# Design review: a nanobody against a Jannaschia DUF3572 protein

The target was a DUF3572 domain-containing protein from Jannaschia, possibly a single domain of the full protein.

Target sequence: MKQDDAEVIALNALAWIAGADLLDTFQSSTGVDRDTIRQAAQDPELLGAVLDFVMMDDDWVQGVCRAQSLRHETFLAARAALPGGQSPHWT

Starting nanobody: QVQLQESGGGLVQPGGSLTLSCAASGYFIFLITVGWFRQAPGKENEGVAAIIGVRGDITYADSVKGRFTISRDNAKDTVYLRMNSLKPEDTAIYYCASVIPGGYSGRPEIYWGQGTQVTVSS

Here is the predicted structure of the unmutated complex.
Amino acid sequence: MKQDDAEVIALNALAWIAGADLLDTFQSSTGVDRDTIRQAAQDPELLGAVLDFVMMDDDWVQGVCRAQSLRHETFLAARAALPGGQSPHWT
Amino acid sequence: QVQLQESGGGLVQPGGSLTLSCAASGYFIFLITVGWFRQAPGKENEGVAAIIGVRGDITYADSVKGRFTISRDNAKDTVYLRMNSLKPEDTAIYYCASVIPGGYSGRPEIYWGQGTQVTVSS
């Protein structure tokens, strides 16, 4: 998966977070402010953090994947294509 | 919850120009699809222009191509419709609408503004 395609998936996940009323929770969890969120299209590390946040809850992953018609494997591939996605952190 | 406020309508002569604004609150404009629609008296509602999703792909109705330009300002959470070379047949109430991801339901939600009147008459 190209990084550009993964960035779109992560931006749409951020849209899902906002639509699910999880934006305040996202900001509390990550420490980012609204100005940083407005620049998300130019911040691949933030977009990786968006997908990491979504992965904290299986229902959130299902919601994001449903909204974009993604398979779970495609969601994981998007995380891997963004900065920090090749971490040795597993399972 | 998103709220949309249109402004910029008015009376203009044929060949004139207007710029409509759609200010969003309660959401980031760059994360959603925003479109302009219009309804003339006795006619069905028709799509005019849209900026689609986070990619920002732009579409126009054939009747307005080359005359209307849609744009967005992400810092102000505002979408604009610049209308040039206006014709009497452009007379309508213009509405902005947004498509918001449905969150847990998975169904997109559509929000409409209250509309702004554009009148083109000699």
């Amino acid at each position: 998966m190209k990084q550009d395609d993964a960035e779109v998936i992560a931006l749409n996940a951020l849209a899902w977070i906002a639509g699910a009323d999880l934006l305040d929770t996202f900001q509390s969890s990550t420490g980012v402010d609204r100005d940083t969120i407005r620049q998300a299209a130019q911040d691949p590390e933030l977009l990786g953090a968006v997908l990491d946040f979504v992965m904290m809850d299986d229902d959130w992953v299902q919601g994001v994947c449903r909204a974009q018609s993604l398979r779970h494997e495609t969601f994981l591939a998007a995380r891997a294509a963004l900065p920090g996605g090749q971490s040795p952190h597993w399972t | 919850q998103v709220q949309l406020q249109e402004s910029g309508g008015g009376l203009v002569q044929p060949g004139g120009s207007l710029t409509l604004s759609c200010a969003a609150s309660g959401y980031f404009i760059f994360l959603i699809t925003v479109g302009w629609f219009r309804q003339a008296p006795g006619k069905e509602n028709e799509g005019v222009a849209a900026i689609i999703g986070v990619r920002g792909d732009i579409t126009y109705a054939d009747s307005v191509k080359g005359r209307f330009t849609i744009s967005r300002d992400n810092a102000k959470d505002t979408v604009y419709l610049r209308m040039n070379s206006l014709k009497p047949e452009d007379t309508a109430i213009y509405y902005c609408a947004s498509v918001i991801p449905g969150g847990y339901s998975g169904r997109p939600e559509i929000y409409w503004g209250q509309g702004t009147q554009v009148t083109v008459s000699s």

The site was largely helical, with hydrophobic target residues such as L14, A15, W16, L23, I37 and W60 alongside the basic R34 and R38. The starting nanobody reached it through all three CDR loops and framework residues N74 and D77. Numbering is sequential along each chain, with no antibody scheme applied. All structures and binding outcomes were computed rather than measured.

## 1. F30I

The first candidate replaced CDR1 residue F30, which lay against target I37 and R38, with isoleucine. Put simply, F30I was predicted to make the nanobody hold the target less tightly. No reliable pose emerged, leaving the cause unclear, and the starting design was retained.

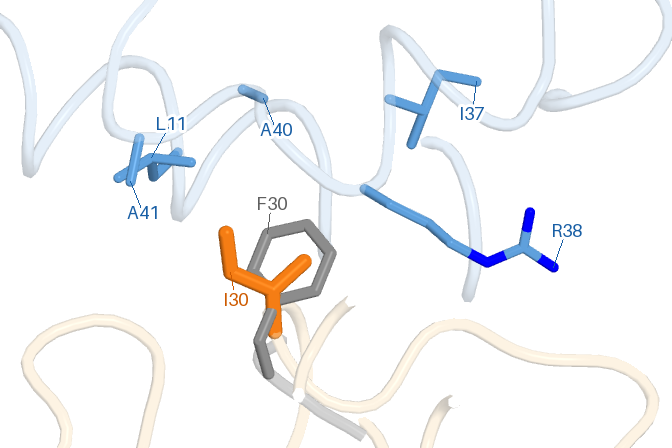
F30I is shown near target I37 and R38, with the old side chain in gray, the new one in orange and target residues in blue. These views use one predicted model apiece and draw its polar contacts as dashes; some don't hold up in repeat predictions, and the text doesn't count them.

## 2. R107E

R107E reversed the charge of a CDR3 residue that had no stable contact with the target. The variant was modelled as about as good a binder as the starting design, which stayed in place. The glutamate made no stable contact either, which probably explains why the charge mattered little.

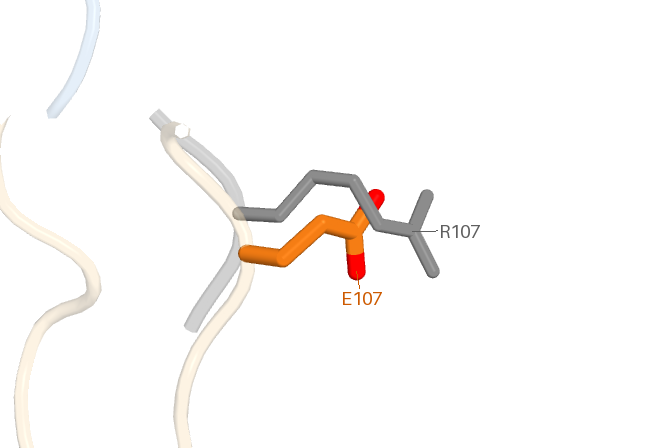
R107E is shown with no target residue near enough to draw.

## 3. F30V, Y104W and R107E

This candidate combined R107E with F30V and Y104W. Binder F30 had touched target I37 and R38, while Y104 in CDR3 had rested on target W16, A20 and W60 and hydrogen-bonded to W60. The substitutions were expected to leave the nanobody binding more tightly, and all three were carried forward.

W104 kept the tyrosine's packing partners, added target D59 and hydrogen-bonded to the target A20 backbone instead. V30 only grazed the target, and E107 had no stable contact. Elsewhere, binder V54 reached target N12 and binder R55 formed a salt bridge with target D5, while binder N74 lost its hydrogen bond to target R38. The broader indole ring may have helped, but no candidate isolated Y104W or F30V.

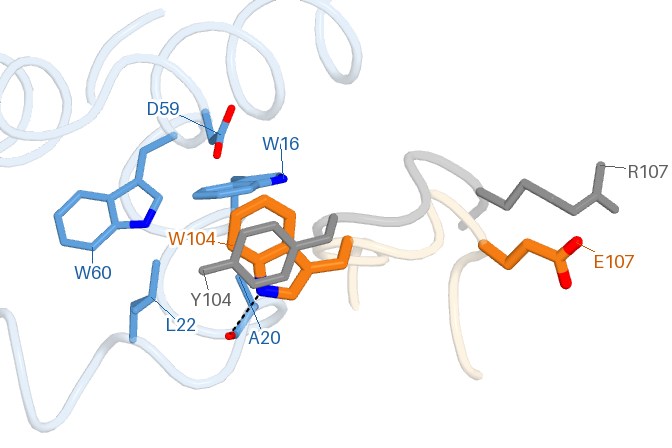
Y104W and R107E are shown with target W16, A20, D59 and W60.

## 4. P108D

P108D put aspartate in place of a CDR3 proline that made no consistent target contact. In short, it was predicted to tighten binding, and it joined the best design so far. D108 also lacked a consistent contact, so its own contacts did not explain the gain; removing proline's backbone constraint may have let the loop settle differently.

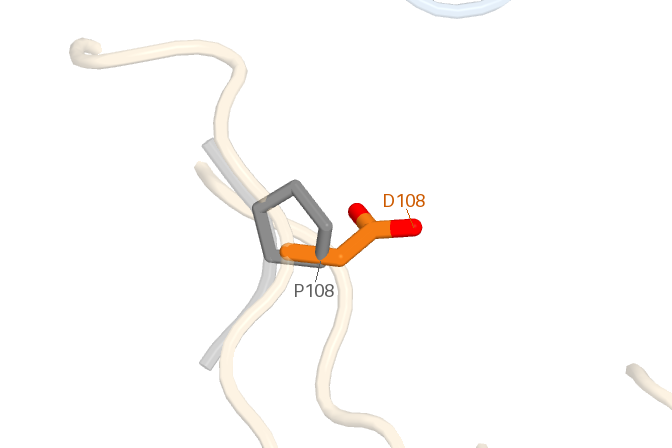
P108D is shown with no target residue within drawing range.

## 5. F28D

F28D replaced a CDR1 ring nestled among target L23, R34, I37 and R38. The variant was computed to be a far worse binder than the best design so far. It could not be placed reliably on the target. Although two target arginines were close, this patch likely needed nonpolar bulk more than a complementary charge.

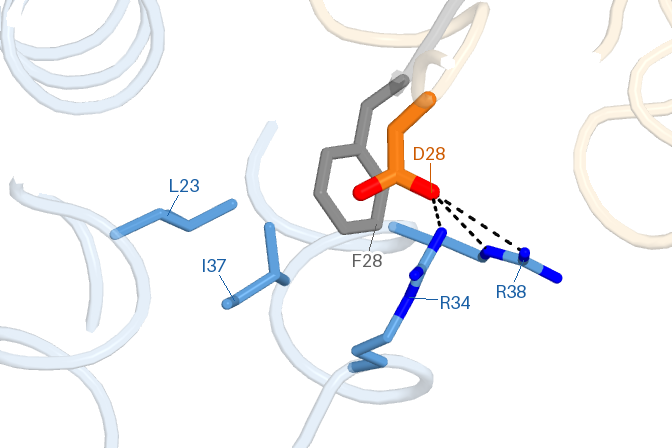
F28D is shown among target L23, R34, I37 and R38.

## 6. W104S

W104S removed the CDR3 indole that covered target W16, A20, D59 and W60 and hydrogen-bonded to the A20 backbone. The substitution was expected to leave binding much weaker. No dependable pose was found, plausibly because serine was too small to cover that surface.

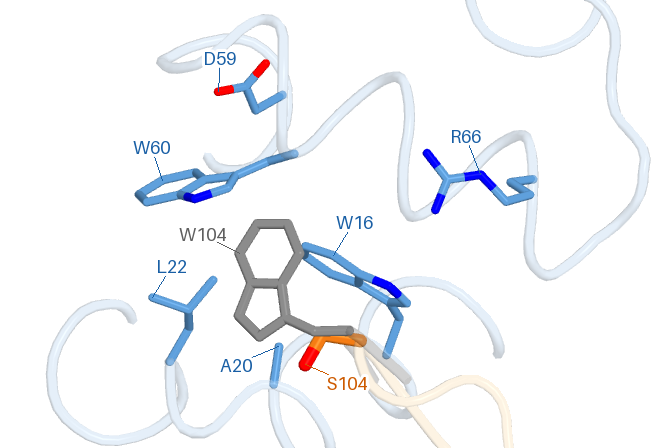
W104S is shown with target W16, A20, D59, W60 and R66.

## 7. F28D, P101E and G102S

Here F28D, at the patch around target L23 and I37, was combined with P101E and G102S in CDR3. Binder P101 had rested on target A15, and binder G102 had brushed target W16. Put simply, the trio was predicted to loosen binding greatly. It gave no reliable pose, and since F28D alone had caused a large loss, the other two substitutions could not be judged.

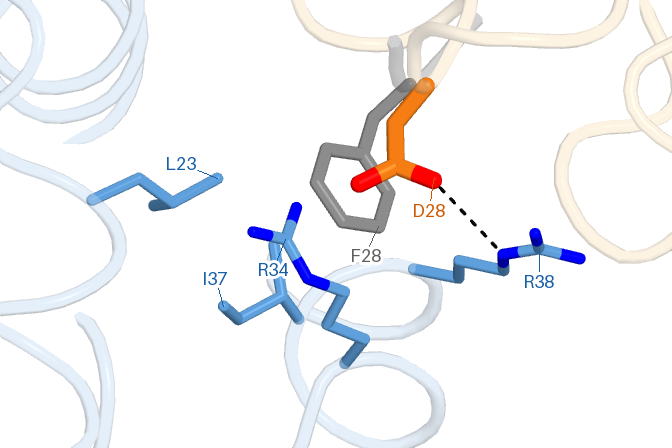
This candidate's F28D is shown with target L23, R34, I37 and R38.

## 8. Y27G, L31Y and P101R

Y27G and L31Y in CDR1 and P101R in CDR3 altered residues converging on target A15. Y27 had hydrogen-bonded to its backbone and touched target A18, L31 had lain on target L14 and A15, and P101 on A15. The variant was modelled as a much poorer binder than the best design so far. Its placement was uncertain. Larger side chains may have crowded the target helix while glycine removed packing, but these effects were not separable.

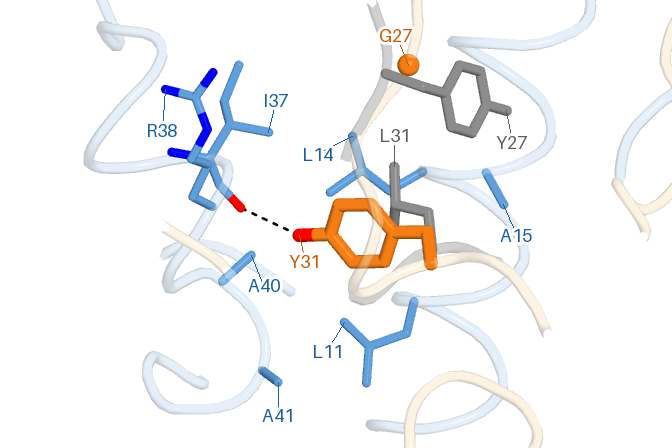
L31Y and Y27G are shown with target L11, L14, A15 and I37.

## 9. W104H

W104H put a smaller aromatic ring where the binder's tryptophan met target W16, A20, D59 and W60. It was expected to leave the nanobody binding far less tightly. Like serine, histidine gave no trustworthy pose, suggesting that an aromatic hydrogen-bond donor was insufficient without a broad hydrophobic face.

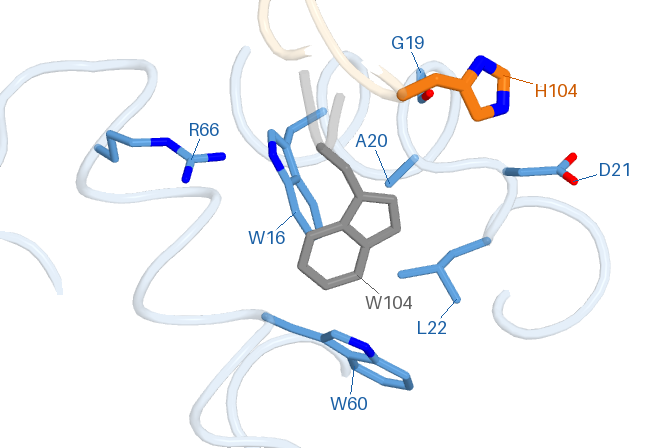
W104H, laid onto the earlier design's pose, is shown with target W16, A20 and W60.

## 10. F28M

F28M offered a flexible hydrophobic chain in place of the ring contacting target L23, R34, I37 and R38. In short, predicted binding fell sharply. M28 kept the other partners but lost target L23, and the design also lost the salt bridge from binder R55 to target D5 and the packing of binder D77 against target R38. Hydrophobicity alone apparently could not replace the ring's shape.

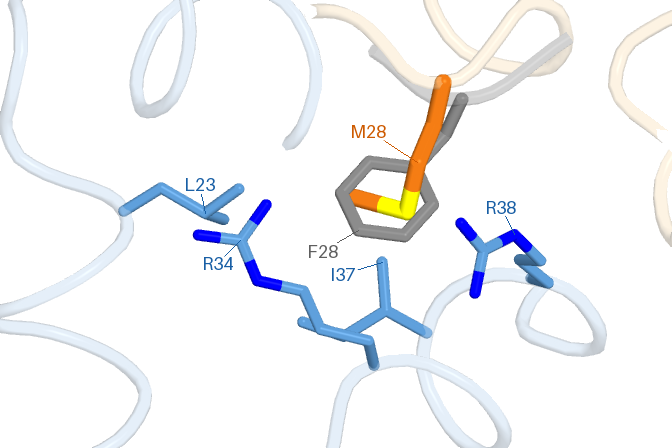
F28M is shown beside target L23, R34, I37 and R38.

## 11. L31F

L31F enlarged the CDR1 side chain lying on target L14 and A15. The variant was computed to be a far worse binder than the best design so far. F31 kept both contacts and added target I37, so the contacts did not explain the loss. The rigid ring may have fitted poorly in a space suited to leucine.

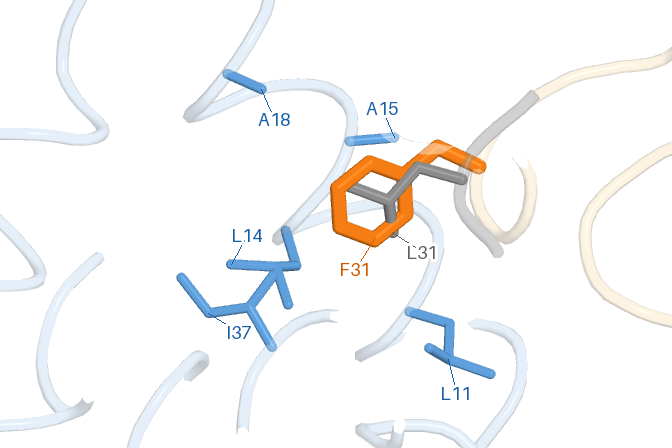
L31F is shown with target L14, A15 and I37.

## 12. Y27F, P101Q and G103I

This candidate combined Y27F and P101Q, both at residues touching target A15, with G103I, at a CDR3 glycine whose backbone hydrogen-bonded to target W16. Together they were expected to leave binding much weaker. No reliable complex emerged. Losing the tyrosine hydroxyl, releasing the proline or crowding the glycine position could each have contributed.

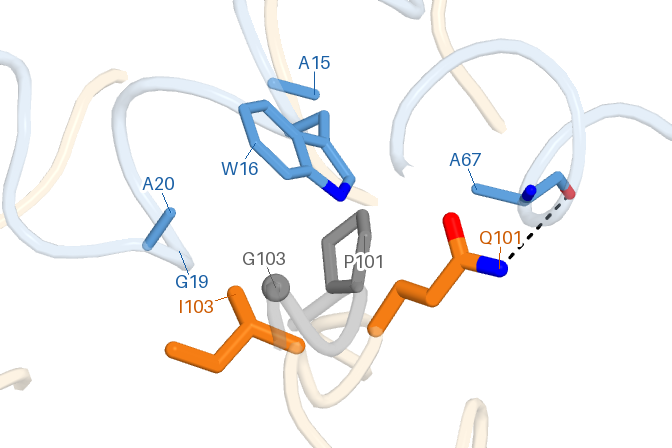
G103I and P101Q are shown with target A15, W16, G19 and A20.

## 13. G103L

G103L changed only the binder glycine that bonded to target W16. Put simply, it was predicted to make the nanobody hold on far less tightly. The pose was unresolved, but a bulky side chain probably blocked the backbone's close approach or disfavored a conformation open to glycine.

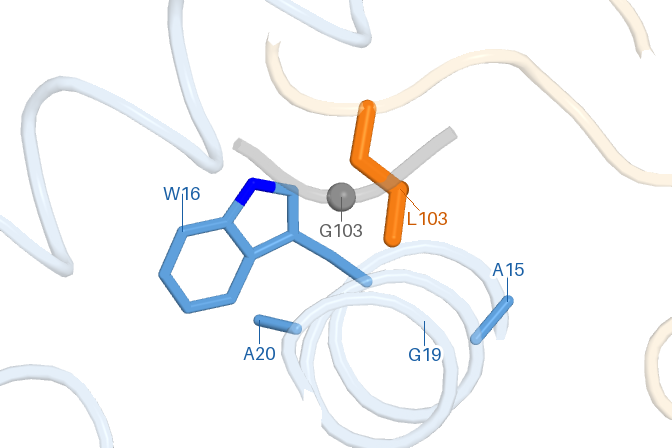
G103L is shown near target A15, W16, G19 and A20.

## 14. F28W

F28W enlarged the CDR1 ring seated among target L23, R34, I37 and R38. The variant was modelled as a much weaker binder than the best design so far. It had no dependable pose. Taken with aspartate and methionine, this suggested a patch closely matched to phenylalanine in size, shape and nonpolar character.

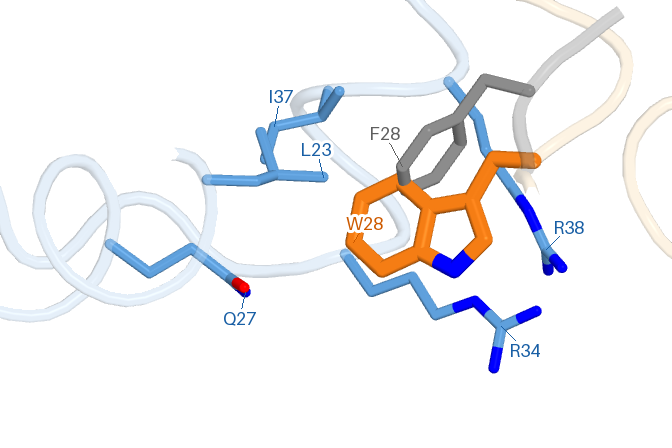
F28W is shown with target L23, Q27, R34, I37 and R38.

## 15. Y27F, F28L and R55F

Y27F and F28L in CDR1 came with R55F in CDR2. Y27 had contacted target A15 and A18, F28 the patch around target L23, and R55 target V8 and, through a salt bridge, D5. The set was expected to leave the nanobody binding far less tightly. It could not be positioned reliably. Loss of the F28 ring was a plausible cause, though its share was not isolated.

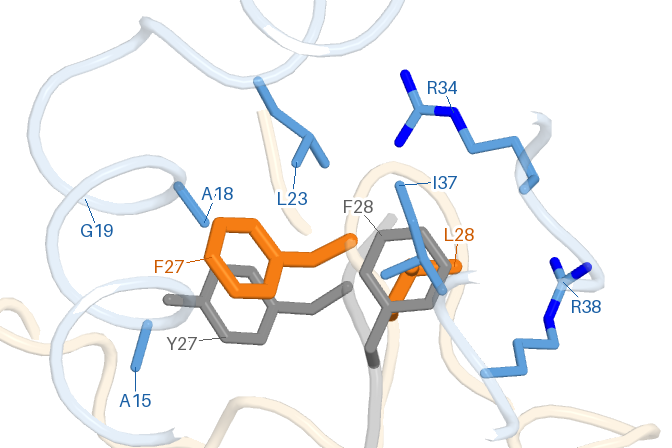
F28L and Y27F are shown with target A15, A18, L23, R34, I37 and R38.

## 16. Y27H

Y27H replaced the CDR1 tyrosine that touched target A18 and hydrogen-bonded to the target A15 backbone. In short, it was predicted to tighten binding, and it was kept. H27 only skimmed target A18 and R34 and lacked that hydrogen bond, so its contacts did not explain the gain. The smaller ring may have let neighboring residues seat better.

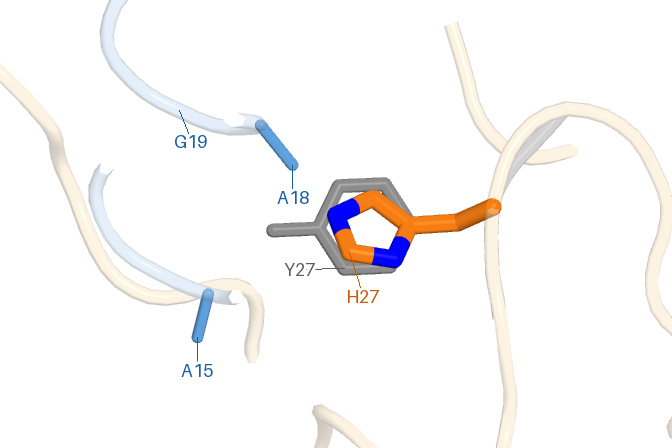
Y27H is shown beside target A15, A18 and G19.

## The resulting design

The best design overall carried Y27H, F30V, Y104W, R107E and P108D. It was predicted to bind far better than the starting nanobody, with a confidently modelled interface.

Final nanobody: QVQLQESGGGLVQPGGSLTLSCAASGHFIVLITVGWFRQAPGKENEGVAAIIGVRGDITYADSVKGRFTISRDNAKDTVYLRMNSLKPEDTAIYYCASVIPGGWSGEDEIYWGQGTQVTVSS

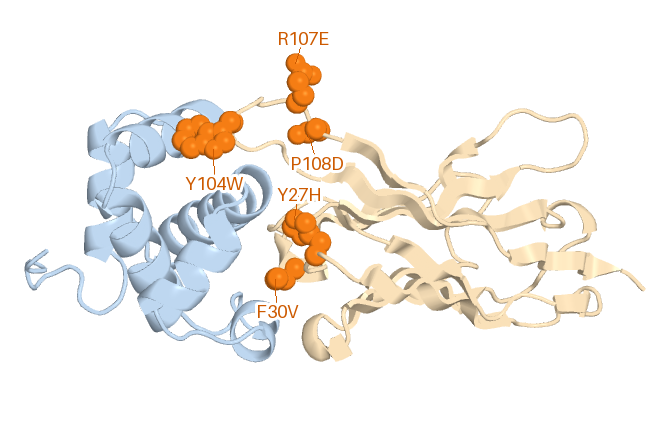
The whole final complex is shown with the target in pale blue, the binder in pale orange and side chains differing from the start as orange spheres.

## What this target wants from a binder

The predictions favored two aromatic anchors: phenylalanine at binder position 28, against target L23, R34, I37 and R38, and tryptophan at 104, across target W16, A20, D59 and W60. They also favored leucine at binder position 31, on target L11, L14 and A15, and glycine at 103, with its backbone bonded to target W16. Supporting contacts, never tested singly, came from binder V54 and R55 around target V8 and from the salt bridge between binder D77 and target R38.

The predictions disfavored an acidic, flexible or larger replacement for binder F28, serine or histidine at 104, and added bulk at 31 or 103. They left more room for change at the margins of the interface and beyond, where histidine at 27 and aspartate at 108 helped despite little or no direct contact.